The binder covered a surface of the FeoA-like domain of a ferrous iron transporter protein from Nostocales, made up of a long loop near the N-terminus and the helix and strand residues beside it. The starting design, a 94-residue minibinder, lay against this surface with its first and fourth helices. Every structure and every change in binding described here was computed, and none was measured.

Target sequence: MFTPFSVMGCSLELLKSGECGIVTVCKTQDEIIRKKLISMGIKTGNVITVEQQFPTFMIKCGTLSMTIDRETARAIYVRVVEA

Starting binder: SEEEEAARQNLRAIEKIANYLAKKNPRLKPIKEKVEELLKADDKERIDIARDIIKDVADAMKYMELSPEIKDHLDNLRENLEELIDVIKAMLQQ

Predicted starting complex, target first:
């Protein structure tokens, strides 16, 4: 079903441990970050759960847990879903 | 409804962004205070408050010396506020 409303959401870096989001867009002008996102397979529609923010930012995407830096997390925008 | 869900998602994002901005730059606390008013308001009031916050964001972007990451979050706040206005207008036409 087509919806006329686009919900950008907020940067993944703003989510707390245990929160989950659905990727809306990845936004960066940094070629290094763009290549990281591609290699990690993170794209629109993926569901990401934040496992921890500190000491390092850790996420779960599908069955895979991975550490990402805060600059990379900042480039990923998500709609926050209710847990 | 789709409109109610979209508005809820916009408000959740707006709240998270405003909290972050005020924490990182205390001079942006007035924007957070207006966001707190926005969160309490009914739909008609929300449009007016959202427009007011958008103006404050534009002023901050123009007149304040801000880091690139703060500017990105301010722009993201503006985007969510504009989306919210559109969603509320659609809700009020029903």
């Amino acid at each position: 079903m087509f919806t006329p409303f686009s919900v950008m959401g907020c940067s993944l870096e703003l989510l707390k441990s245990g929160e989950c989001g659905i990727v809306t867009v990845c936004k960066t002008q940094d070629e290094i970050i763009r290549k990281k996102l591609i290699s990690m397979g993170i794209k629109t529609g993926n569901v990401i759960t934040v496992e921890q923010q500190f000491p390092t930012f850790m996420i779960k995407c599908g069955t895979l847990s991975m550490t990402i830096d805060r600059e990379t997390a900042r480039a990923i925008y998500v709609r926050v879903v209710e847990a | 409804s789709e409109e109610e869900e979209a508005a809820r998602q916009n408000l959740r994002a707006i709240e998270k962004i405003a909290n972050y901005l005020a924490k990182k730059n205390p001079r942006l606390k007035p924007i957070k205070e207006k966001v707190e008013e926005l969160l309490k308001a009914d739909d008609k009031e929300r449009i007016d408050i959202a427009r007011d916050i958008i103006k404050d964001v534009a002023d901050a972007m123009k007149y304040m010396e801000l880091s690139p990451e703060i500017k990105d979050h301010l722009d993201n706040l503006r985007e969510n506020l504009e989306e919210l206005i559109d969603v509320i207008k659609a809700m009020l036409q029903q």

Each candidate carried several swaps in the binder and was compared with the reference, the best design up to that point.

## Candidate 1

Due to glutamate 2 to aspartate, alanine 13 to proline, aspartate 86 to histidine and valine 87 to alanine, the predicted interaction was badly undermined. The shorter Asp2 and Ala87 no longer reached target Met1 and Phe5, and His86 found no partner. Pro13 touched target Cys10 as well as Gly9, but proline lacks the amide hydrogen a helix needs and may have distorted helix 1. Binder Gln9 and Glu83 also lost their hydrogen bonds to the target backbone.

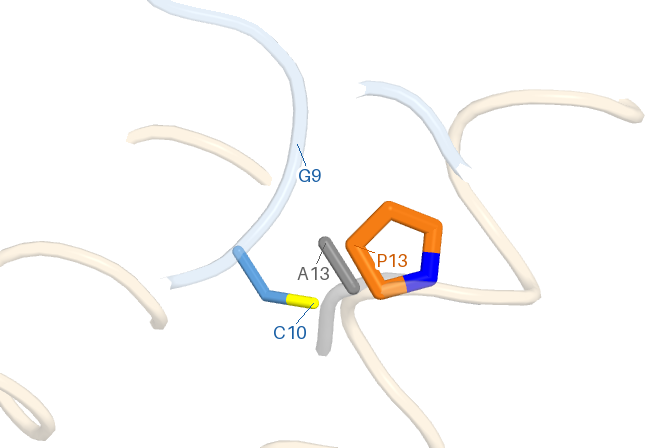
Alanine 13 to proline beside target Gly9 and Cys10, with the old side chain gray, the new one orange and target residues blue. Here and below, any dashes link polar atoms that lie close in one sampled model; the discussion ignores those that don't recur across predictions.

## Candidate 2

Glutamine 9 to tyrosine and asparagine 76 to arginine likely made the binder looser than the reference, by prediction. In helix 1, Tyr9 lay against target Arg79 and Val80 but gave up glutamine's hydrogen bond to the Val80 backbone. In helix 4, Arg76 lost asparagine's bond to the backbone of target Gly9 and brought a positive charge near target Lys27. Either could have been costly.

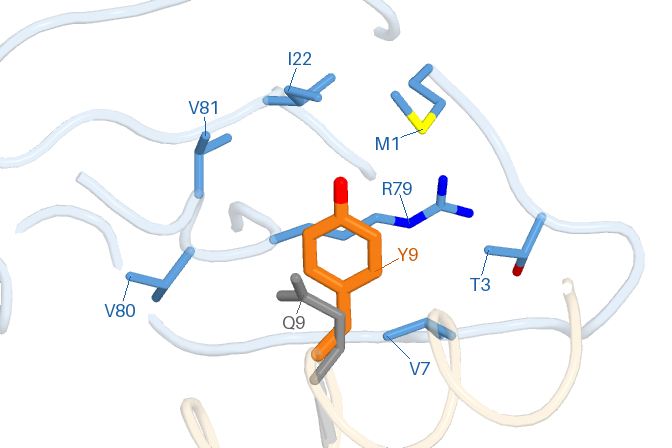
Glutamine 9 to tyrosine, with target Val7, Arg79 and Val80.

## Candidate 3

When glutamate 83 to lysine and valine 87 to isoleucine went into the binder, predicted affinity fell. Glu83 had run along target Ser6, Val7 and Met8, hydrogen bonding to the Met8 backbone, whereas Lys83 touched only Ser6. Lysine cannot accept a hydrogen bond as a carboxylate does, which may explain the retreat. Ile87 kept valine's contact with target Phe5.

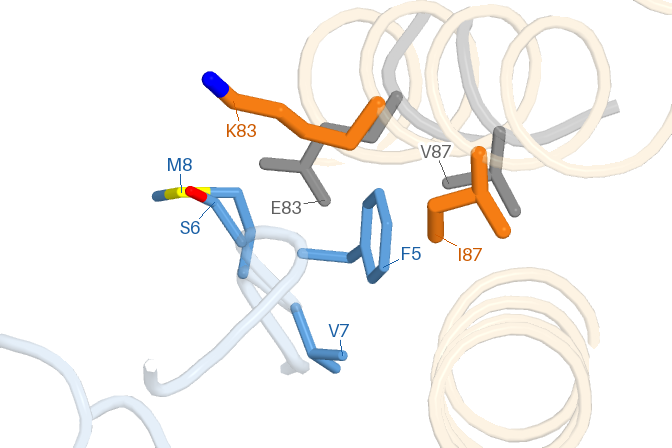
Glutamate 83 to lysine and valine 87 to isoleucine, with target Phe5 through Met8.

## Candidate 4

The variant with asparagine 76 to phenylalanine and asparagine 80 to histidine was expected to bind far more weakly than the reference. Both asparagines had hydrogen bonded to the backbone of target Gly9. Glycine leaves the main chain exposed to small polar groups, and two rings may simply not have fitted there. The modelled complex was too uncertain to show the new contacts.

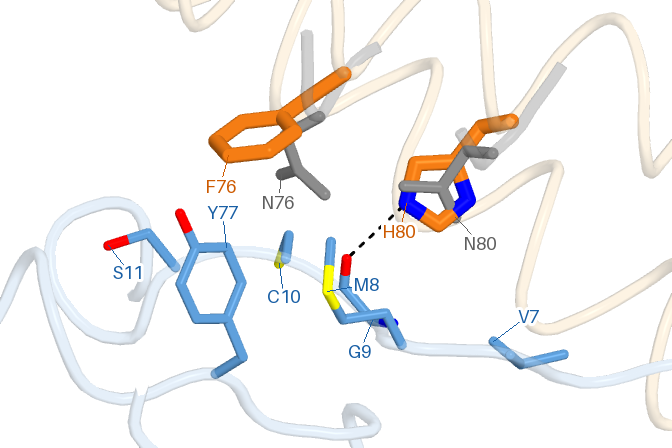
Asparagine 76 to phenylalanine and asparagine 80 to histidine, near target Gly9 and Tyr77.

## Candidate 5

Predicted affinity went down sharply with tyrosine 20 to arginine and glutamate 83 to asparagine. Arg20 kept tyrosine's contact with target Leu14 and added a salt bridge to target Glu13, but binder His73 lost its hold on that glutamate, so the bridge looked more like a trade than a gain. Asn83 bonded to the backbone of target Ser6 instead of Met8, and binder Gln9 lost its backbone bond.

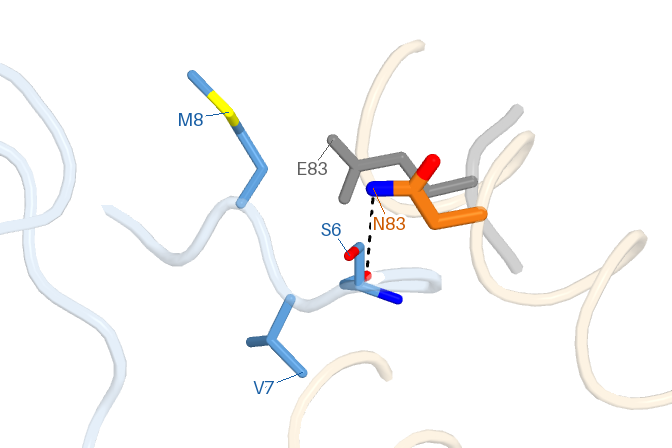
Glutamate 83 to asparagine, with target Ser6, Val7 and Met8.

## Candidate 6

Due to alanine 6 to tyrosine, isoleucine 17 to tryptophan, glutamate 69 to tyrosine and valine 87 to tyrosine, the modelled interaction was severely weakened. Ile17 had touched only target Cys10, while Trp17 also reached Gly9, Ser11, Leu14 and Tyr77. Tyr6 met target Val7 and Arg79, and Tyr69 hydrogen bonded to target Glu13 and Arg74. However, Tyr87 left target Phe5, and binder His73 lost Glu13. The added bulk probably displaced contacts that had already fitted well.

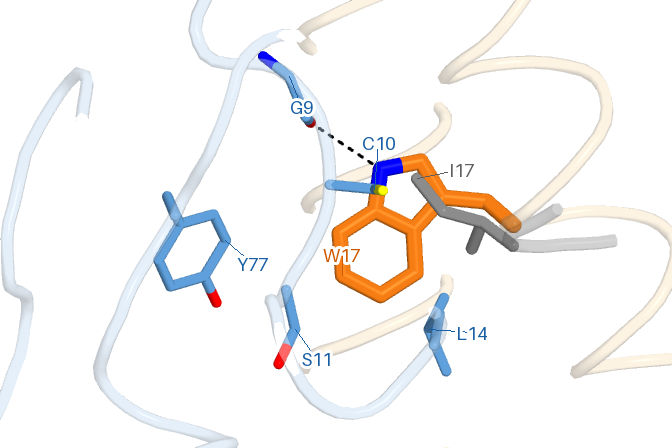
Isoleucine 17 to tryptophan, with target Gly9, Cys10, Ser11, Leu14 and Tyr77.

## Candidate 7

Glutamate 2 to proline, glutamine 9 to tryptophan, glutamate 69 to lysine and glutamate 83 to aspartate left the binder neither tighter nor looser in the prediction. Trp9 covered target Val7 and Arg79 without glutamine's backbone bond, Lys69 stayed against target Arg74 despite their like charges, and Pro2 and Asp83 only grazed the target. Gains and losses may have cancelled. The starting design remained the reference.

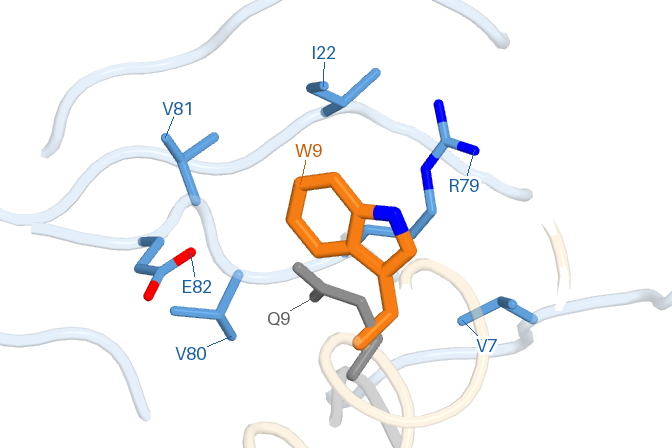
Glutamine 9 to tryptophan, with target Val7, Arg79 and Val80.

## Candidate 8

With glutamine 9 to tryptophan and asparagine 76 to tyrosine in the binder, computed affinity fell steeply. Trp9 made the same contacts as in candidate 7, which put more suspicion on Tyr76. It exchanged the bond to the target's Gly9 backbone for one to target Tyr77, and the neighboring binder residues His73 and Glu83 lost contacts, as though the ring had nudged helix 4.

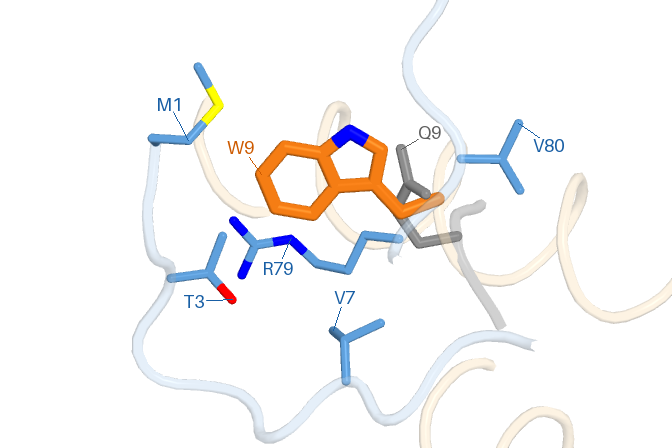
Glutamine 9 to tryptophan, with target Val7, Arg79 and Val80.

## Candidate 9

The variant with glutamine 9 to glutamate and asparagine 76 to arginine was predicted to bind more weakly than the reference. Glu9 traded its backbone bond for a salt bridge to target Arg79. Arg76 again abandoned target Gly9 and sat near target Lys27, which this time lost its salt bridge to binder Glu79. The drop shared with candidate 2 suggested that arginine suited this spot poorly.

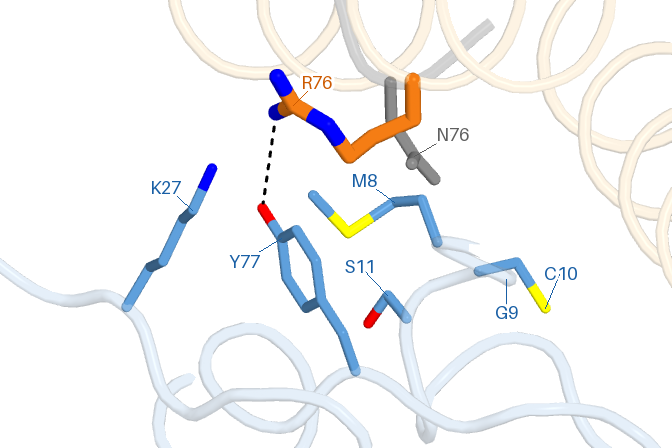
Asparagine 76 to arginine, with target Met8, Gly9, Lys27 and Tyr77.

## Candidate 10

Predicted affinity went down with glutamine 9 to arginine and asparagine 10 to glutamate. Arg9 lost the Val80 backbone bond and faced target Arg79, a plausible source of repulsion. Glu10 sat more firmly against target Val7 than asparagine had, but binder Glu83 came away from Val7 and Met8, perhaps because the two acids crowded the same stretch of loop.

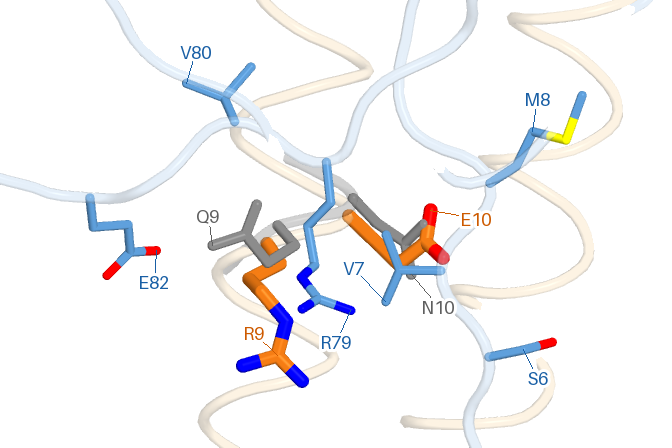
Glutamine 9 to arginine and asparagine 10 to glutamate, with target Val7, Met8 and Arg79.

## Candidate 11

Due to asparagine 10 to alanine, lysine 24 to glutamate, glutamate 83 to aspartate and aspartate 86 to proline, the predicted interaction was reinforced. Ala10 settled against target Val7, Asp83 kept the Met8 backbone bond with a shorter side chain, and binder Asn80 drew closer to target Gly9. Smaller residues may have let the loop sit more snugly, though no single swap could be credited. Position 24 stayed clear of the target, and Pro86, like aspartate, only brushed target Phe5. All four swaps were carried into the new reference.

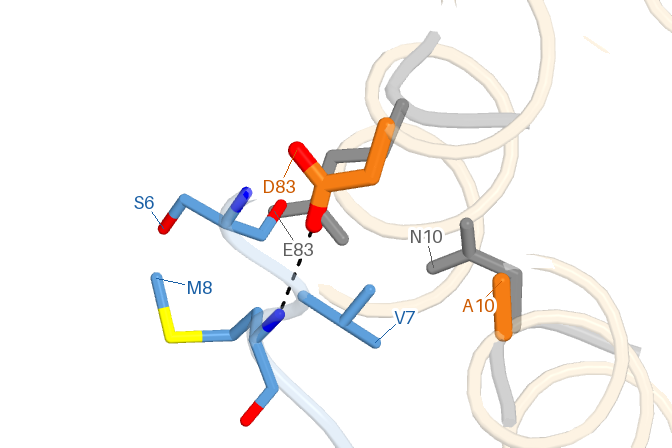
Glutamate 83 to aspartate and asparagine 10 to alanine, with target Ser6, Val7 and Met8.

## Candidate 12

Glutamine 9 to tryptophan and glutamate 69 to lysine likely made the binder tighter than the reference, according to the prediction. Trp9 gave up the Val80 backbone bond but spread across target Val7 and Arg79, and an indole ring suits both a hydrophobic and an arginine neighbor. Lys69 lost a salt bridge to target Arg74, yet removed an acid from beside target Glu13. The same pair had brought no net gain in candidate 7, so context seemed to matter. This design became the reference.

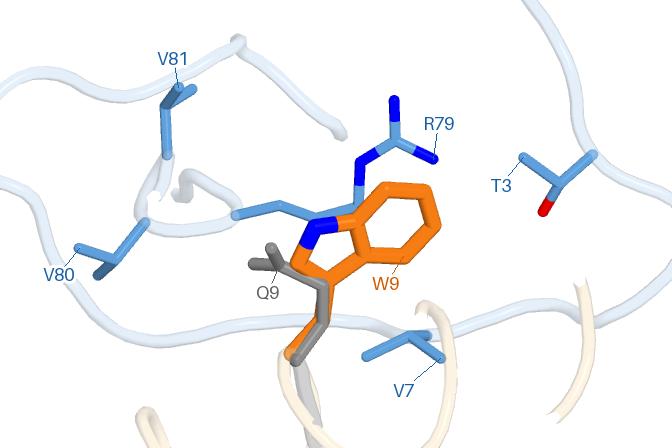
Glutamine 9 to tryptophan, with target Val7, Arg79 and Val80.

## Candidate 13

When tryptophan 9 to glutamine, lysine 16 to valine, asparagine 80 to arginine and valine 87 to serine went in, predicted affinity fell a long way. Val16 could not make lysine's salt bridge to target Glu19. Arg80 still bonded to the target's Gly9 backbone, but binder Asn76 lost both Gly9 and Tyr77, possibly crowded out. Gln9 and Ser87 touched the same target residues as their predecessors.

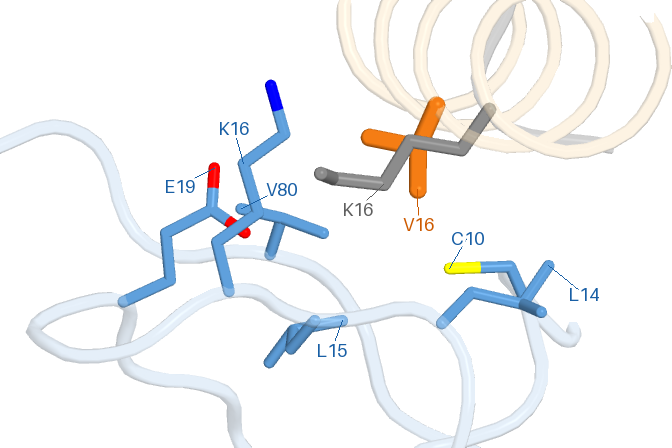
Lysine 16 to valine, with target Cys10, Leu14, Leu15, Glu19 and Val80.

## Candidate 14

The variant with tyrosine 20 to arginine and valine 87 to isoleucine was expected to show weaker binding than the reference. As in candidate 5, Arg20 bridged to target Glu13 while binder His73 lost it, and here His73 lost target Leu14 too. The repeat suggested competition for one patch. Ile87 stayed on target Phe5, although a cost from its extra bulk could not be excluded.

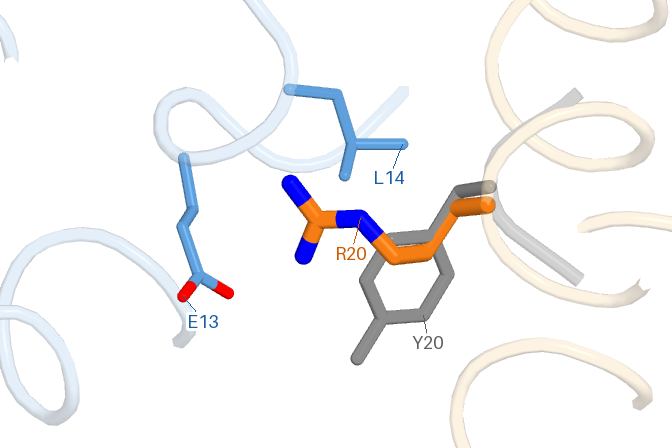
Tyrosine 20 to arginine, with target Glu13 and Leu14.

## Candidate 15

Predicted affinity stayed about the same with glutamate 2 to asparagine, glutamate 3 to leucine, tryptophan 9 to glutamate and arginine 27 to aspartate. Glu9 left target Val7 but formed a salt bridge to target Arg79, which may have made up for the missing ring. Leu3 kept the contact with target Phe5, Asn2 let go of target Pro4, and binder position 27 remained outside the interface. The reference was unchanged.

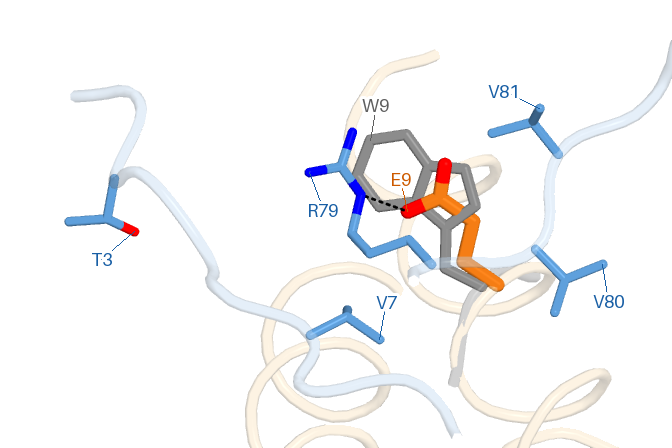
Tryptophan 9 to glutamate, with target Val7, Arg79 and Val80.

## Candidate 16

After alanine 6 to valine, tryptophan 9 to glutamine, histidine 73 to lysine and aspartate 83 to asparagine, the modelled interaction was essentially undisturbed. Lys73 replaced histidine's hydrogen bond to target Glu13 with a salt bridge, though near the positive target Arg74. Asn83 kept the Met8 backbone bond, Gln9 hydrogen bonded to target Arg79, and Val6 moved from target Phe5 to Val7. The polar roles seemed to be preserved, but none of these swaps was kept.

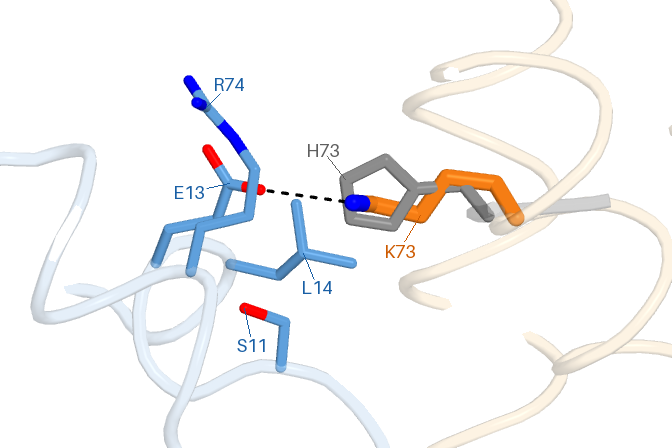
Histidine 73 to lysine, with target Glu13, Leu14 and Arg74.

## Candidate 17

Glutamate 2 to arginine, tryptophan 9 to phenylalanine, asparagine 76 to histidine and aspartate 83 to isoleucine made the binder much looser in the prediction. His76 bonded to target Tyr77 rather than Gly9, and nonpolar Ile83 could not bond to the Met8 backbone, so helix 4 probably lost much of its grip on the loop. Phe9 no longer reached target Val7, Arg2 only skimmed target Pro4, and binder Glu3 and Ala90 left target Phe5.

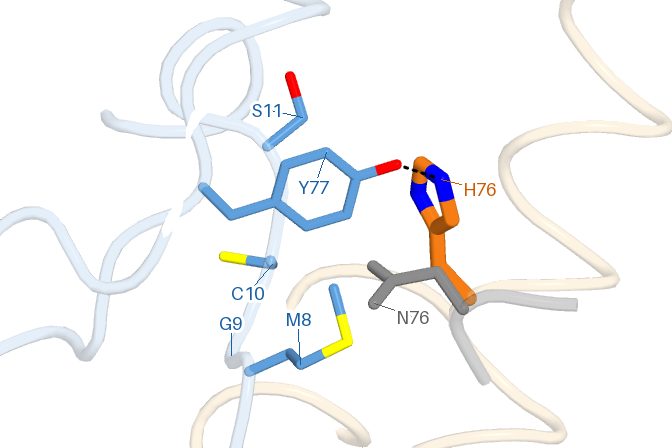
Asparagine 76 to histidine, with target Met8, Gly9 and Tyr77.

## Candidate 18

With glutamate 3 to arginine, alanine 10 to proline, arginine 12 to glutamate and lysine 16 to arginine, computed affinity dropped heavily. Glu12 lost arginine's salt bridge to target Glu19 and sat near the like-charged target Glu82. Arg16 kept its own bridge to Glu19 but left target Cys10 and Leu15, and Arg3 left target Phe5. Pro10 touched target Val7, yet may have strained helix 1.

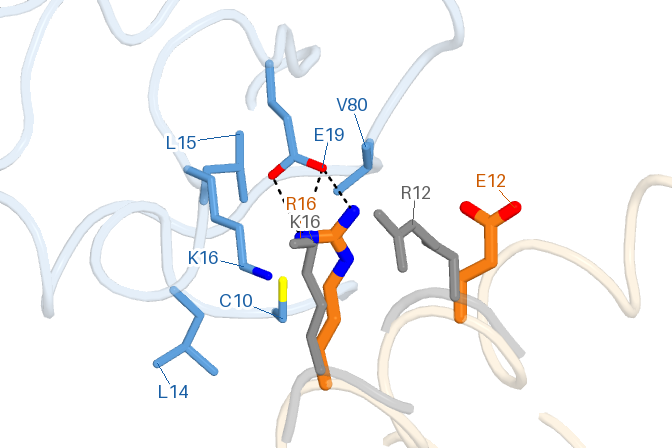
Lysine 16 to arginine and arginine 12 to glutamate, with target Cys10, Leu15, Glu19 and Val80.

## What the predictions favored

The best design was candidate 12, which had a confidently modelled interface and was predicted to bind better than the start. It carried the new residues Trp9, Ala10, Glu24, Lys69, Asp83 and Pro86.

Final binder: SEEEEAARWALRAIEKIANYLAKENPRLKPIKEKVEELLKADDKERIDIARDIIKDVADAMKYMELSPKIKDHLDNLRENLEDLIPVIKAMLQQ

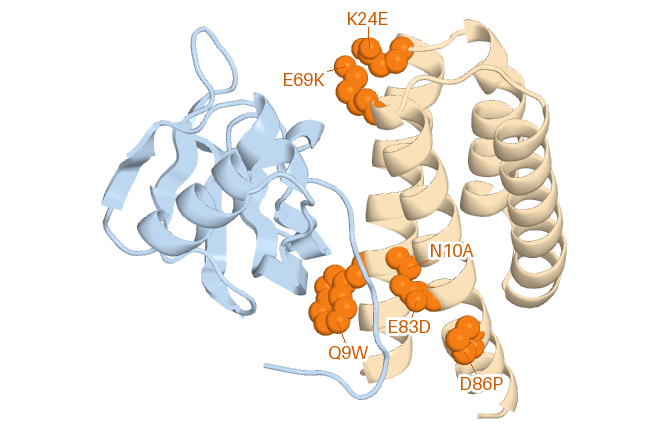
The final complex, with the target pale blue, the binder pale orange and the side chains that differ from the start as orange spheres.

Since swaps always came in groups, the lessons for single positions were inferences. The predictions favored small polar side chains facing the exposed backbone of the target's loop: asparagine at binder positions 76 and 80 for target Gly9, and aspartate at 83 for target Met8, with glutamate or asparagine workable there in some settings. Every candidate that enlarged 76 or 80 fared worse.

Around that core, they favored compact hydrophobic residues at binder 10, 13, 17 and 87, with alanine at 10 and valine at 87 in particular. Binder Arg12 and Lys16 supplied positive charge toward target Glu19, Tyr20 covered target Leu14, and histidine or lysine at 73 engaged target Glu13. Position 9 was more permissive, with tryptophan, glutamine or glutamate all able to serve against target Arg79.

The predictions argued against arginine at binder 9, 20 or 76, lysine or isoleucine at 83, an acid at 12, proline in the middle of helix 1, and bulky rings that gained contacts by displacing the hydrogen bonds already in place.